Target, a DUF3883 domain-containing protein from Streptomyces: METPRGRVQVRSPYAHKRTRGCRYPNCDNRRFNNRLTQLNSAGKLRRMIANKVEQIAMALAVEYEQSQGRQVTDVSSNWGDLGSEVRDWLAQRHQDVNRLTCDLVSRHPDGSLARLIEVKGRGGPTSVSLVDRQHSAMLGCGEDWWLYVALECRTPQPRLIVVNRPARLPWHRLNGDTPGTQHGSSRVQDEGHWHVGQADVLALGKVVT

Starting minibinder, 78 residues: MTKEDFLEIVVDVLESEPNIDLADRIIARVAASMDPAQRAELATILDEQGEAAFKARLREVVDALDDDDDDDDDDDDR

Here is the predicted structure of the unmutated complex.
């Protein structure tokens, strides 16, 4: 929130305050530009940090699937690029393949579907979350949908926990796209998030690393 | 705990924050202004009281840092 003044405005008040240069629009524009630059840099930092943890978790999940003799395809950026055989198999089991989402599709050596895998990573002791679309896929895919959670991703020895039937976890929803969740003109995420504590993941899941 | 380690915790906690500009502002303050004693206090709160208490205290500390920065940003002297 910016105001010009005890005065005012506008900007108008070049001549109003102190001196001939620094307090005037150039100084105000410099403060505004510095804050905008800080927010843009923070957004890049936030995304970079999130991506690093995600990449560690994905690598662990892929390595584990391969160690179990399974073939894995990363579909996190391109769910629609599934082969016709996998799409046919999913269509026999699920009504709307286009609403399904996961990070990895894992197959047995004979090519048949083994697991649909959602991968989550955490560097610290915070809760694990699914966005609404992921939570819906979990409920809709039943036993085919698995949650892999990589914990302690900031350390040299991350731990991978594999959860069969993660719908059994005590998920609770923290926010959503209701009209009351917006904050004026600020950017707002509309999709809700479902959370579960790491202790519950460890209690139900299997540590495989 | 390093600043980088602490930032990763903050990013995780803010993942579900619906106000993206607020989340980015918190990240900016943690990266630029938060000192090691403040990070240590918050880490202790996370360990002893949990994520909700951590987020609440984080927001208070950041709000105080915003207030101090606005009060100290004086271009009147040029």
């Amino acid at each position: 929130m910016e105001t010009p003044r005890g005065r005012v405005q506008v900007r108008s008040p070049y001549a109003h305050k102190r001196t001939r240069g620094c307090r005037y629009p150039n100084c105000d524009n410099r403060r505004f530009n510095n804050r905008l630059t800080q927010l843009n840099s923070a957004g890049k930092l936030r995304r970079m940090i999130a991506n690093k943890v995600e990449q560690i978790a994905m690598a662990l999940a892929v390595e584990y699937e391969q160690s179990q003799g399974r073939q894995v395809t990363d579909v996190s950026s391109n769910w629609g690029d599934l082969g016709s055989e996998v799409r046919d198999w999913l269509a026999q089991r699920h009504q709307d393949v286009n609403r399904l989402t996961c990070d990895l599709v894992s197959r047995h050596p004979d090519g048949s579907l083994a697991r649909l895998i959602e991968v989550k990573g955490r560097g610290g002791p915070t809760s694990v979350s699914l966005v609404d679309r992921q939570h819906s896929a979990m409920l809709g895919c039943g036993e085919d949908w698995w949650l892999y959670v990589a914990l302690e991703c900031r350390t040299p020895q991350p731990r991978l926990i594999v959860v069969n039937r993660p719908a059994r976890l005590p998920w609770h929803r923290l926010n959503g796209d209701t009209p009351g969740t917006q904050h004026g003109s600020s950017r707002v995420q509309d999709e809700g998030h479902w959370h579960v504590g790491q202790a519950d993941v460890l209690a139900l899941g299997k540590v495989v690393t | 705990m390093t600043k980088e380690d602490f930032l990763e915790i903050v990013v995780d906690v803010l993942e579900s924050e619906p106000n993206i500009d607020l989340a980015d502002r918190i990240i900016a303050r943690v990266a630029a202004s938060m000192d090691p004693a403040q990070r240590a206090e918050l880490a202790t709160i996370l360990d002893e009281q949990g994520e909700a208490a951590f987020k609440a205290r984080l927001r208070e500390v950041v709000d105080a840092l915003d207030d101090d920065d606005d009060d100290d940003d004086d271009d009147d002297d040029r």

The site combines a target helix bearing A42, L45, R46 and I49 with strands and loops bearing R122, G123, T126, S129, R154, R187 and Q189. The acidic binder meets this arginine-rich surface mainly through helices 1 and 2 and the loop between them. All structures here are predictions, and every outcome is calculated from their interfaces rather than measured.

## Trial 1: P18V and D24E

Binder P18 shares a backbone hydrogen bond with target Q189, while D24 touches target A42 and forms salt bridges with R46 and R187. The variant ranks far lower, leaving the starting design as the current lead. It cannot be placed reliably on the target, so contacts cannot show which swap is responsible.

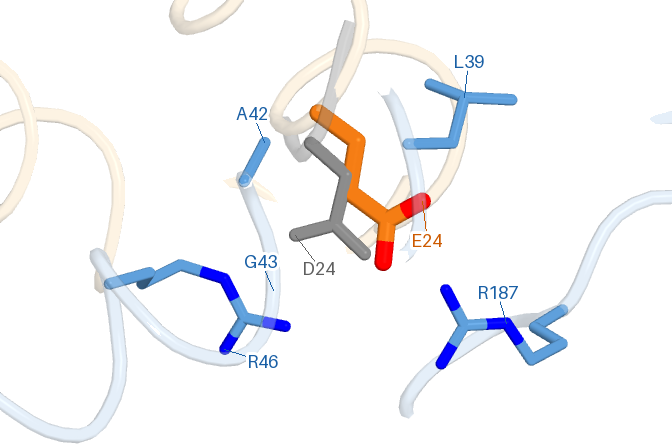
D24E overlaid on the earlier pose near target A42, R46 and R187, with the old side chain gray, the new one orange and target residues blue. Each close-up shows one of several predicted models, with close polar atoms joined by dashes; some don't hold up in repeat predictions, and the text doesn't count them.

## Trial 2: E8F and L22E

Binder E8, on helix 1, lies against target I49 and pairs with R154; L22, on helix 2, has no steady partner. This variant outperforms the start in silico and becomes the current lead. F8 contacts target I49, V53 and R154, and a shifted pose brings binder L7 onto target L45. Covering nonpolar surface with a ring probably outweighs the lost salt bridge, although neither swap is tested alone.

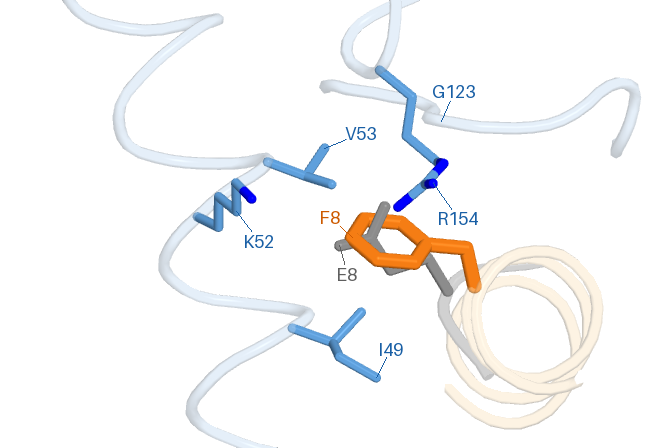
E8F beside target I49, V53 and R154.

## Trial 3: E4D and D12I

Binder E4 makes no lasting contact, but D12 pairs with target R122 and hydrogen-bonds to the backbone of G123 and G124. The calculation strongly disfavors the swaps and finds no dependable binding mode. Isoleucine can make none of those polar bonds, so D12I is the likelier cause.

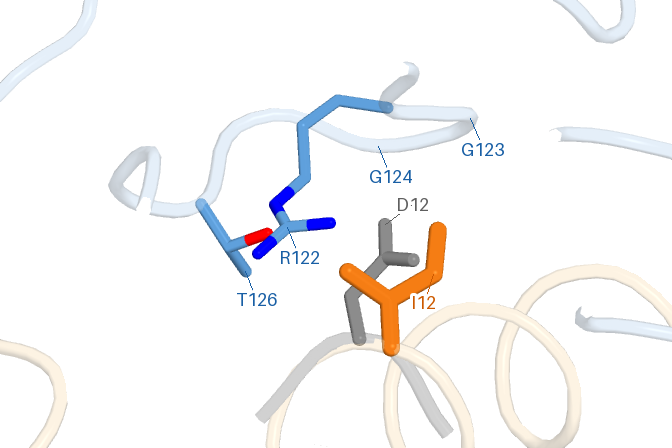
D12I overlaid on the earlier pose near target R122, G123 and G124.

## Trial 4: F8E and L46F

Binder F8 covers target I49, V53 and R154, and L46, on helix 3, rests on target P125. The modelled interaction gets much weaker. E8 regains its salt bridge but loses target V53, while F46 reaches target P125 and T126. The binder shifts, breaking D12's hydrogen bonds to the target backbone. Either the missing ring or the added bulk at 46 could be responsible.

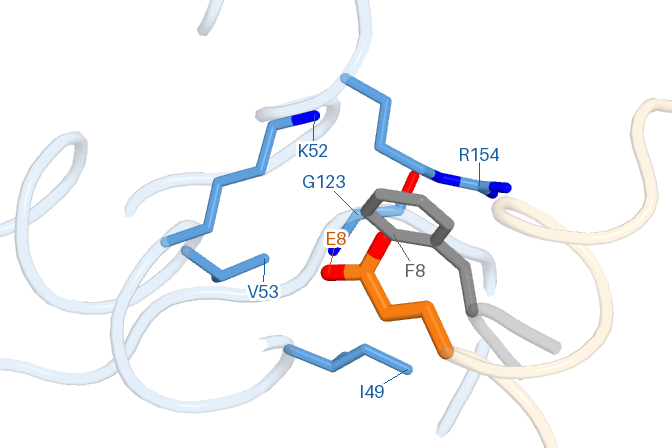
F8E with target I49, V53 and R154.

## Trial 5: F8E and D24E

Binder F8 again gives up its place on target I49, V53 and R154, and D24, which touches target A42 and pairs with R46, is lengthened. The design underperforms badly in silico, with no trustworthy placement. D24E also appears in trial 1, suggesting that side-chain length matters here as well as charge.

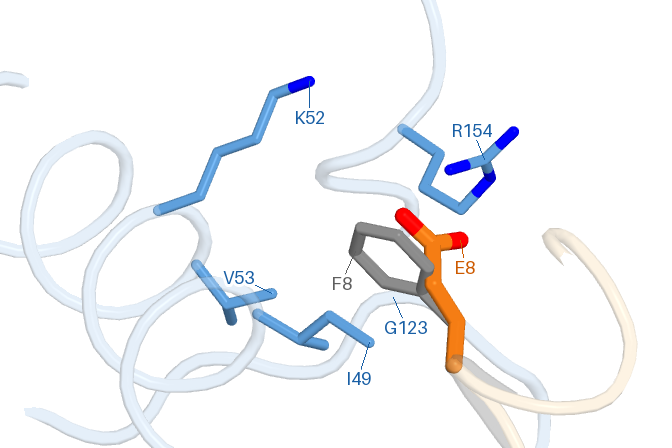
F8E superimposed on the earlier pose beside target I49, V53 and R154.

## Trial 6: E15A and I20V

Binder E15 forms a salt bridge with target R122 and hydrogen-bonds to S129 and, through its own backbone, H193. Binder I20 only grazes target R46. These swaps rank far below the current lead, and the binder's position becomes uncertain. Removing the E15 carboxylate seems costlier than trimming a marginal contact.

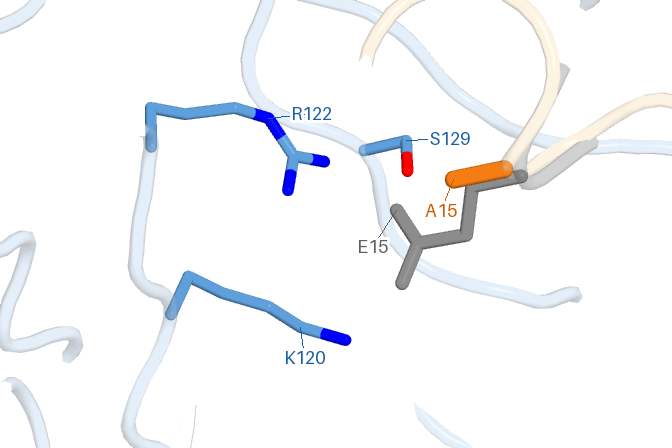
E15A with target K120, R122 and S129.

## Trial 7: E15A and R25H

Binder E15, the partner of target R122 and S129, now changes alongside R25, which just brushes target L39. The calculation heavily disfavors the pair, and no reliable complex emerges. A similar result with a different companion swap points toward E15A.

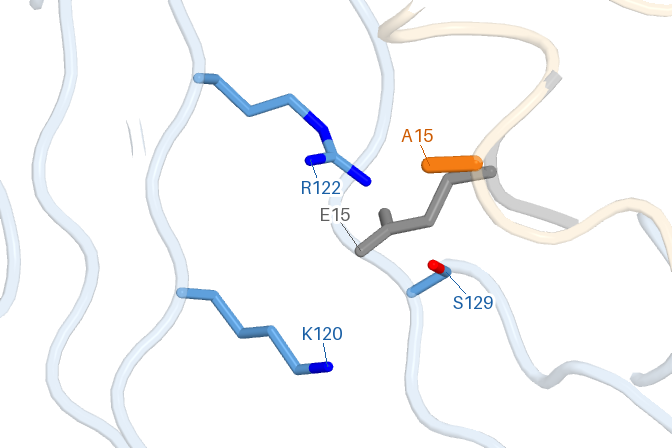
E15A overlaid on the earlier pose near target K120, R122 and S129.

## Trial 8: D5W and A52R

Binder D5 lies against target R154 in a salt bridge; A52, on helix 4, has no regular contact. The variant ranks much lower, with its placement unresolved. Tryptophan cannot keep the charge pair, and an added arginine may suit this basic site poorly, but the effects cannot be separated.

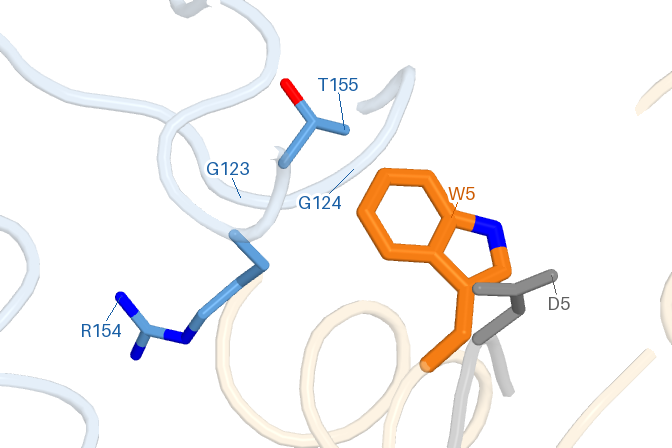
D5W near target G123, G124, R154 and T155.

## Trial 9: A32F and D77I

Neither A32, on binder helix 2, nor D77, in the acidic tail, touches the target steadily. The modelled interaction gets stronger, and both swaps join the current lead. F32 settles against target Q38 and S41. As the pose adjusts, binder F8 also reaches target G123, while binder V11 and D73 leave target R46 and R31, respectively. The new ring plausibly extends the interface along the target helix, though D77I may contribute.

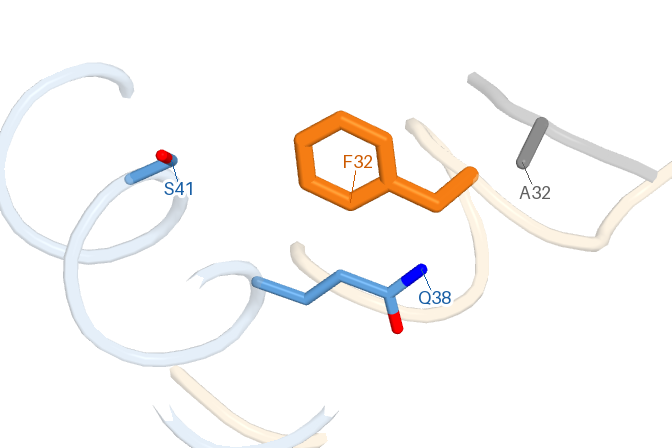
A32F beside target Q38 and S41.

## Trial 10: F32W and D71S

Binder F32 rests on target Q38 and S41, and D71 has no steady partner. The ranking is essentially unchanged, so the current lead stays. W32 keeps both contacts and adds target A42. In the shifted pose, binder V11 regains target R46, but binder D66 loses its salt bridge to target R35. A larger ring appears to fit, with gains and losses perhaps cancelling.

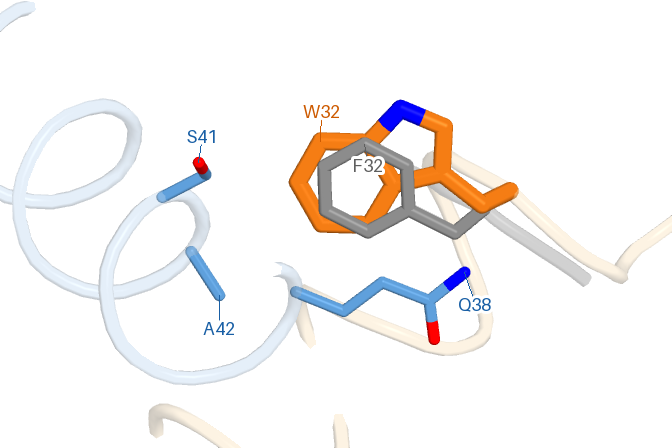
F32W beside target Q38, S41 and A42.

## Trial 11: F8E and F32G

Binder F8 contacts target I49, V53, G123 and R154, while F32 contacts target Q38 and S41. Replacing both makes the modelled interaction far weaker. E8 keeps target I49 and pairs with R154, G32 holds no contact, and the binder moves. The new salt bridge apparently cannot make up for the lost aromatic packing, and glycine may also loosen helix 2.

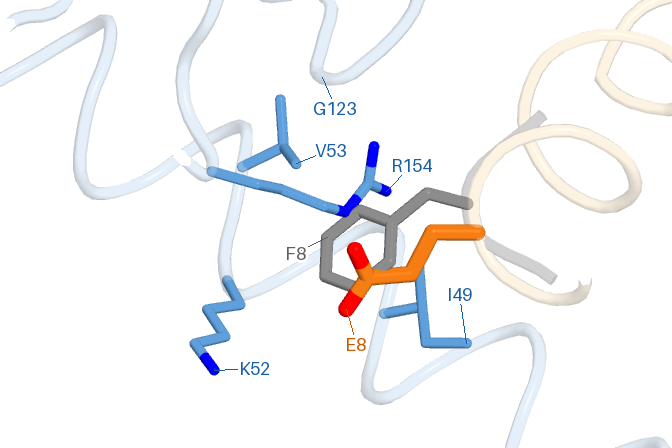
F8E among target I49, V53, G123 and R154.

## Trial 12: D24Y and I77Q

Binder D24 forms a salt bridge with target R46, whereas I77 has no lasting contact. In silico, the variant greatly underperforms the current lead and yields no credible arrangement. Trading the charge pair for a bulky tyrosine is the simplest explanation, but an effect of the tail remains possible.

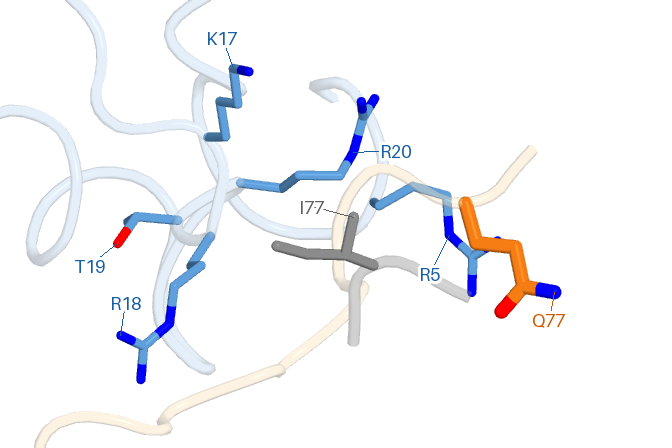
I77Q overlaid on the earlier pose near target R5, K17, R18 and R20.

## Trial 13: F8E and F32P

The swaps remove binder F8 from the patch around target I49 and V53, and binder F32 from target Q38 and S41. The result ranks far lower. In an altered pose, E8 engages only target R154, binder D5 loses that same arginine, and P32 finds no stable partner. The two acids may compete, and proline may distort helix 2, compounding the loss of the rings.

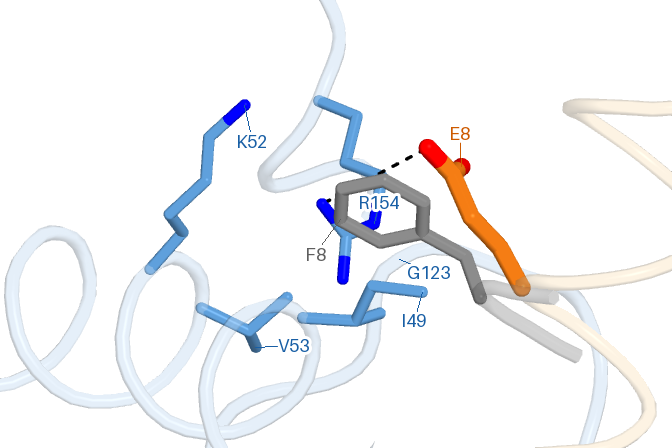
F8E near target I49, K52, V53 and R154.

## Trial 14: D5Q and L7W

On helix 1, binder D5 pairs with target R154 and binder L7 leans on target L45. The pair is strongly disfavored by the calculation. Both new side chains keep those neighbors, but Q5 makes no salt bridge. Together with trial 8, this suggests that the charge at position 5 matters, although the bulk of W7 could also carry a cost.

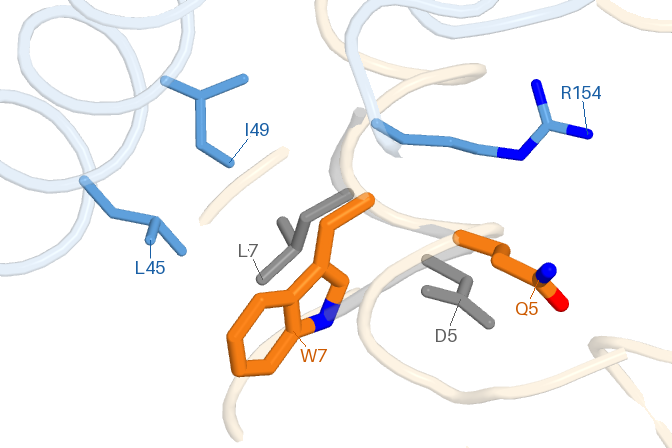
L7W and D5Q with target L45, I49 and R154.

## Trial 15: I9R and E15A

Binder I9 sits against target P125, and E15 bonds with target R122 and S129. The modelled interaction weakens sharply. R9 only skims the proline, A15 loses contact, and the displaced binder gives up D12's hydrogen bonds to target G123 and G124. This fits an anchoring role for E15, though I9R may share the blame.

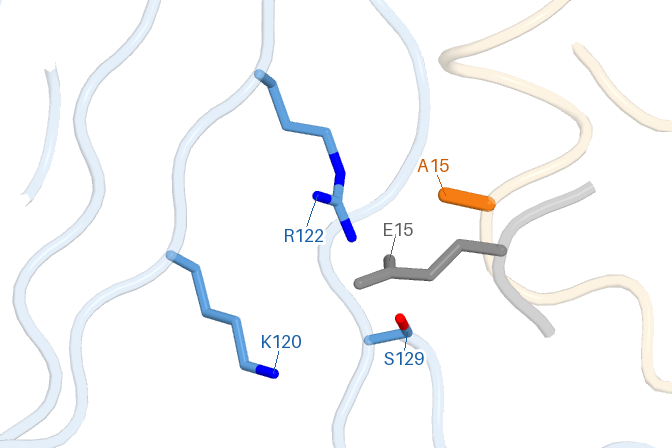
E15A beside target K120, R122 and S129.

## Trial 16: D12V and D75L

Binder D12 engages target R122 and the backbone of G123 and G124; D75, in the tail, has no consistent partner. The variant ranks far lower and cannot be positioned with confidence. As in trial 3, a branched nonpolar residue replaces the carboxylate at 12, probably removing a polar anchor.

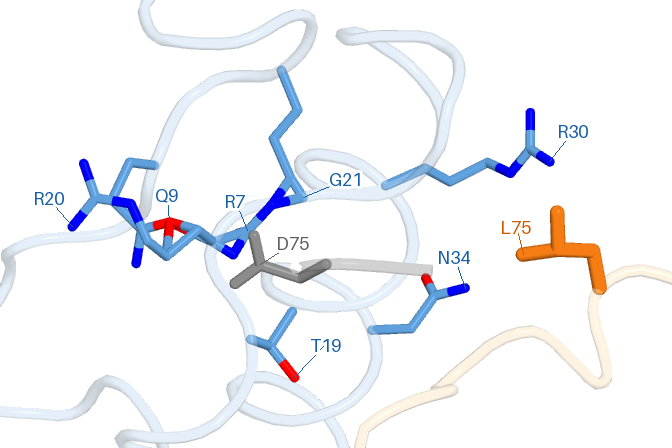
D75L overlaid on the earlier pose near target R7, R20, R30 and N34.

## The resulting design and what the target wants

The best design is the current lead from trial 9, carrying E8F, L22E, A32F and D77I. It far outperforms the start in silico, and its interface is predicted with confidence.

Final sequence: MTKEDFLFIVVDVLESEPNIDEADRIIARVAFSMDPAQRAELATILDEQGEAAFKARLREVVDALDDDDDDDDDDDIR

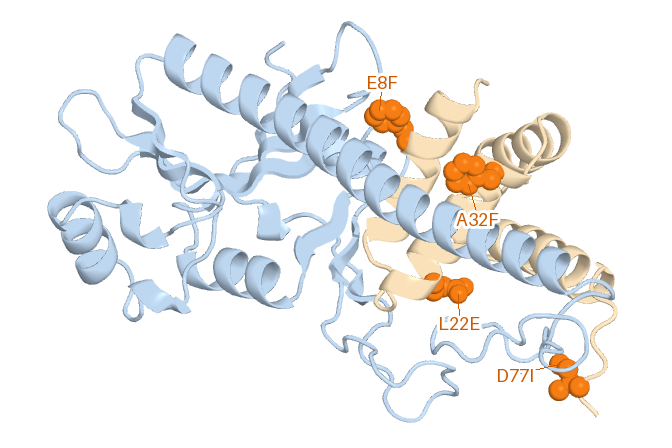
The final complex, with the target pale blue, the binder pale orange and side chains that differ from the start as orange spheres.

The predictions favor a binder whose helix 1 combines acidic anchors with nonpolar packing. Binder D5 pairs with target R154, D12 with target R122 and the G123–G124 backbone, and E15 with target R122 and S129. Position 8 favors phenylalanine over target I49 and V53, even though an acid there can reach an arginine. Nonpolar binder residues L7, I9, V11 and V13 complete this face.

On helix 2, the predictions favor aspartate at 24, facing target R46, and an aromatic residue at 32, against target Q38 and S41, where phenylalanine and tryptophan appear comparable. Binder E51 also hydrogen-bonds to target S127 and binder D66 pairs with target R35, but neither is varied. The contacts reveal no role for binder E22 or I77.

The calculation disfavors designs that neutralize binder positions 5, 12 or 15, return 8 to glutamate, enlarge 24, or put glycine or proline at 32. Because every trial changes two residues, these preferences are inferences, best supported where a result recurs with different companions, as at positions 8, 12, 15 and 24.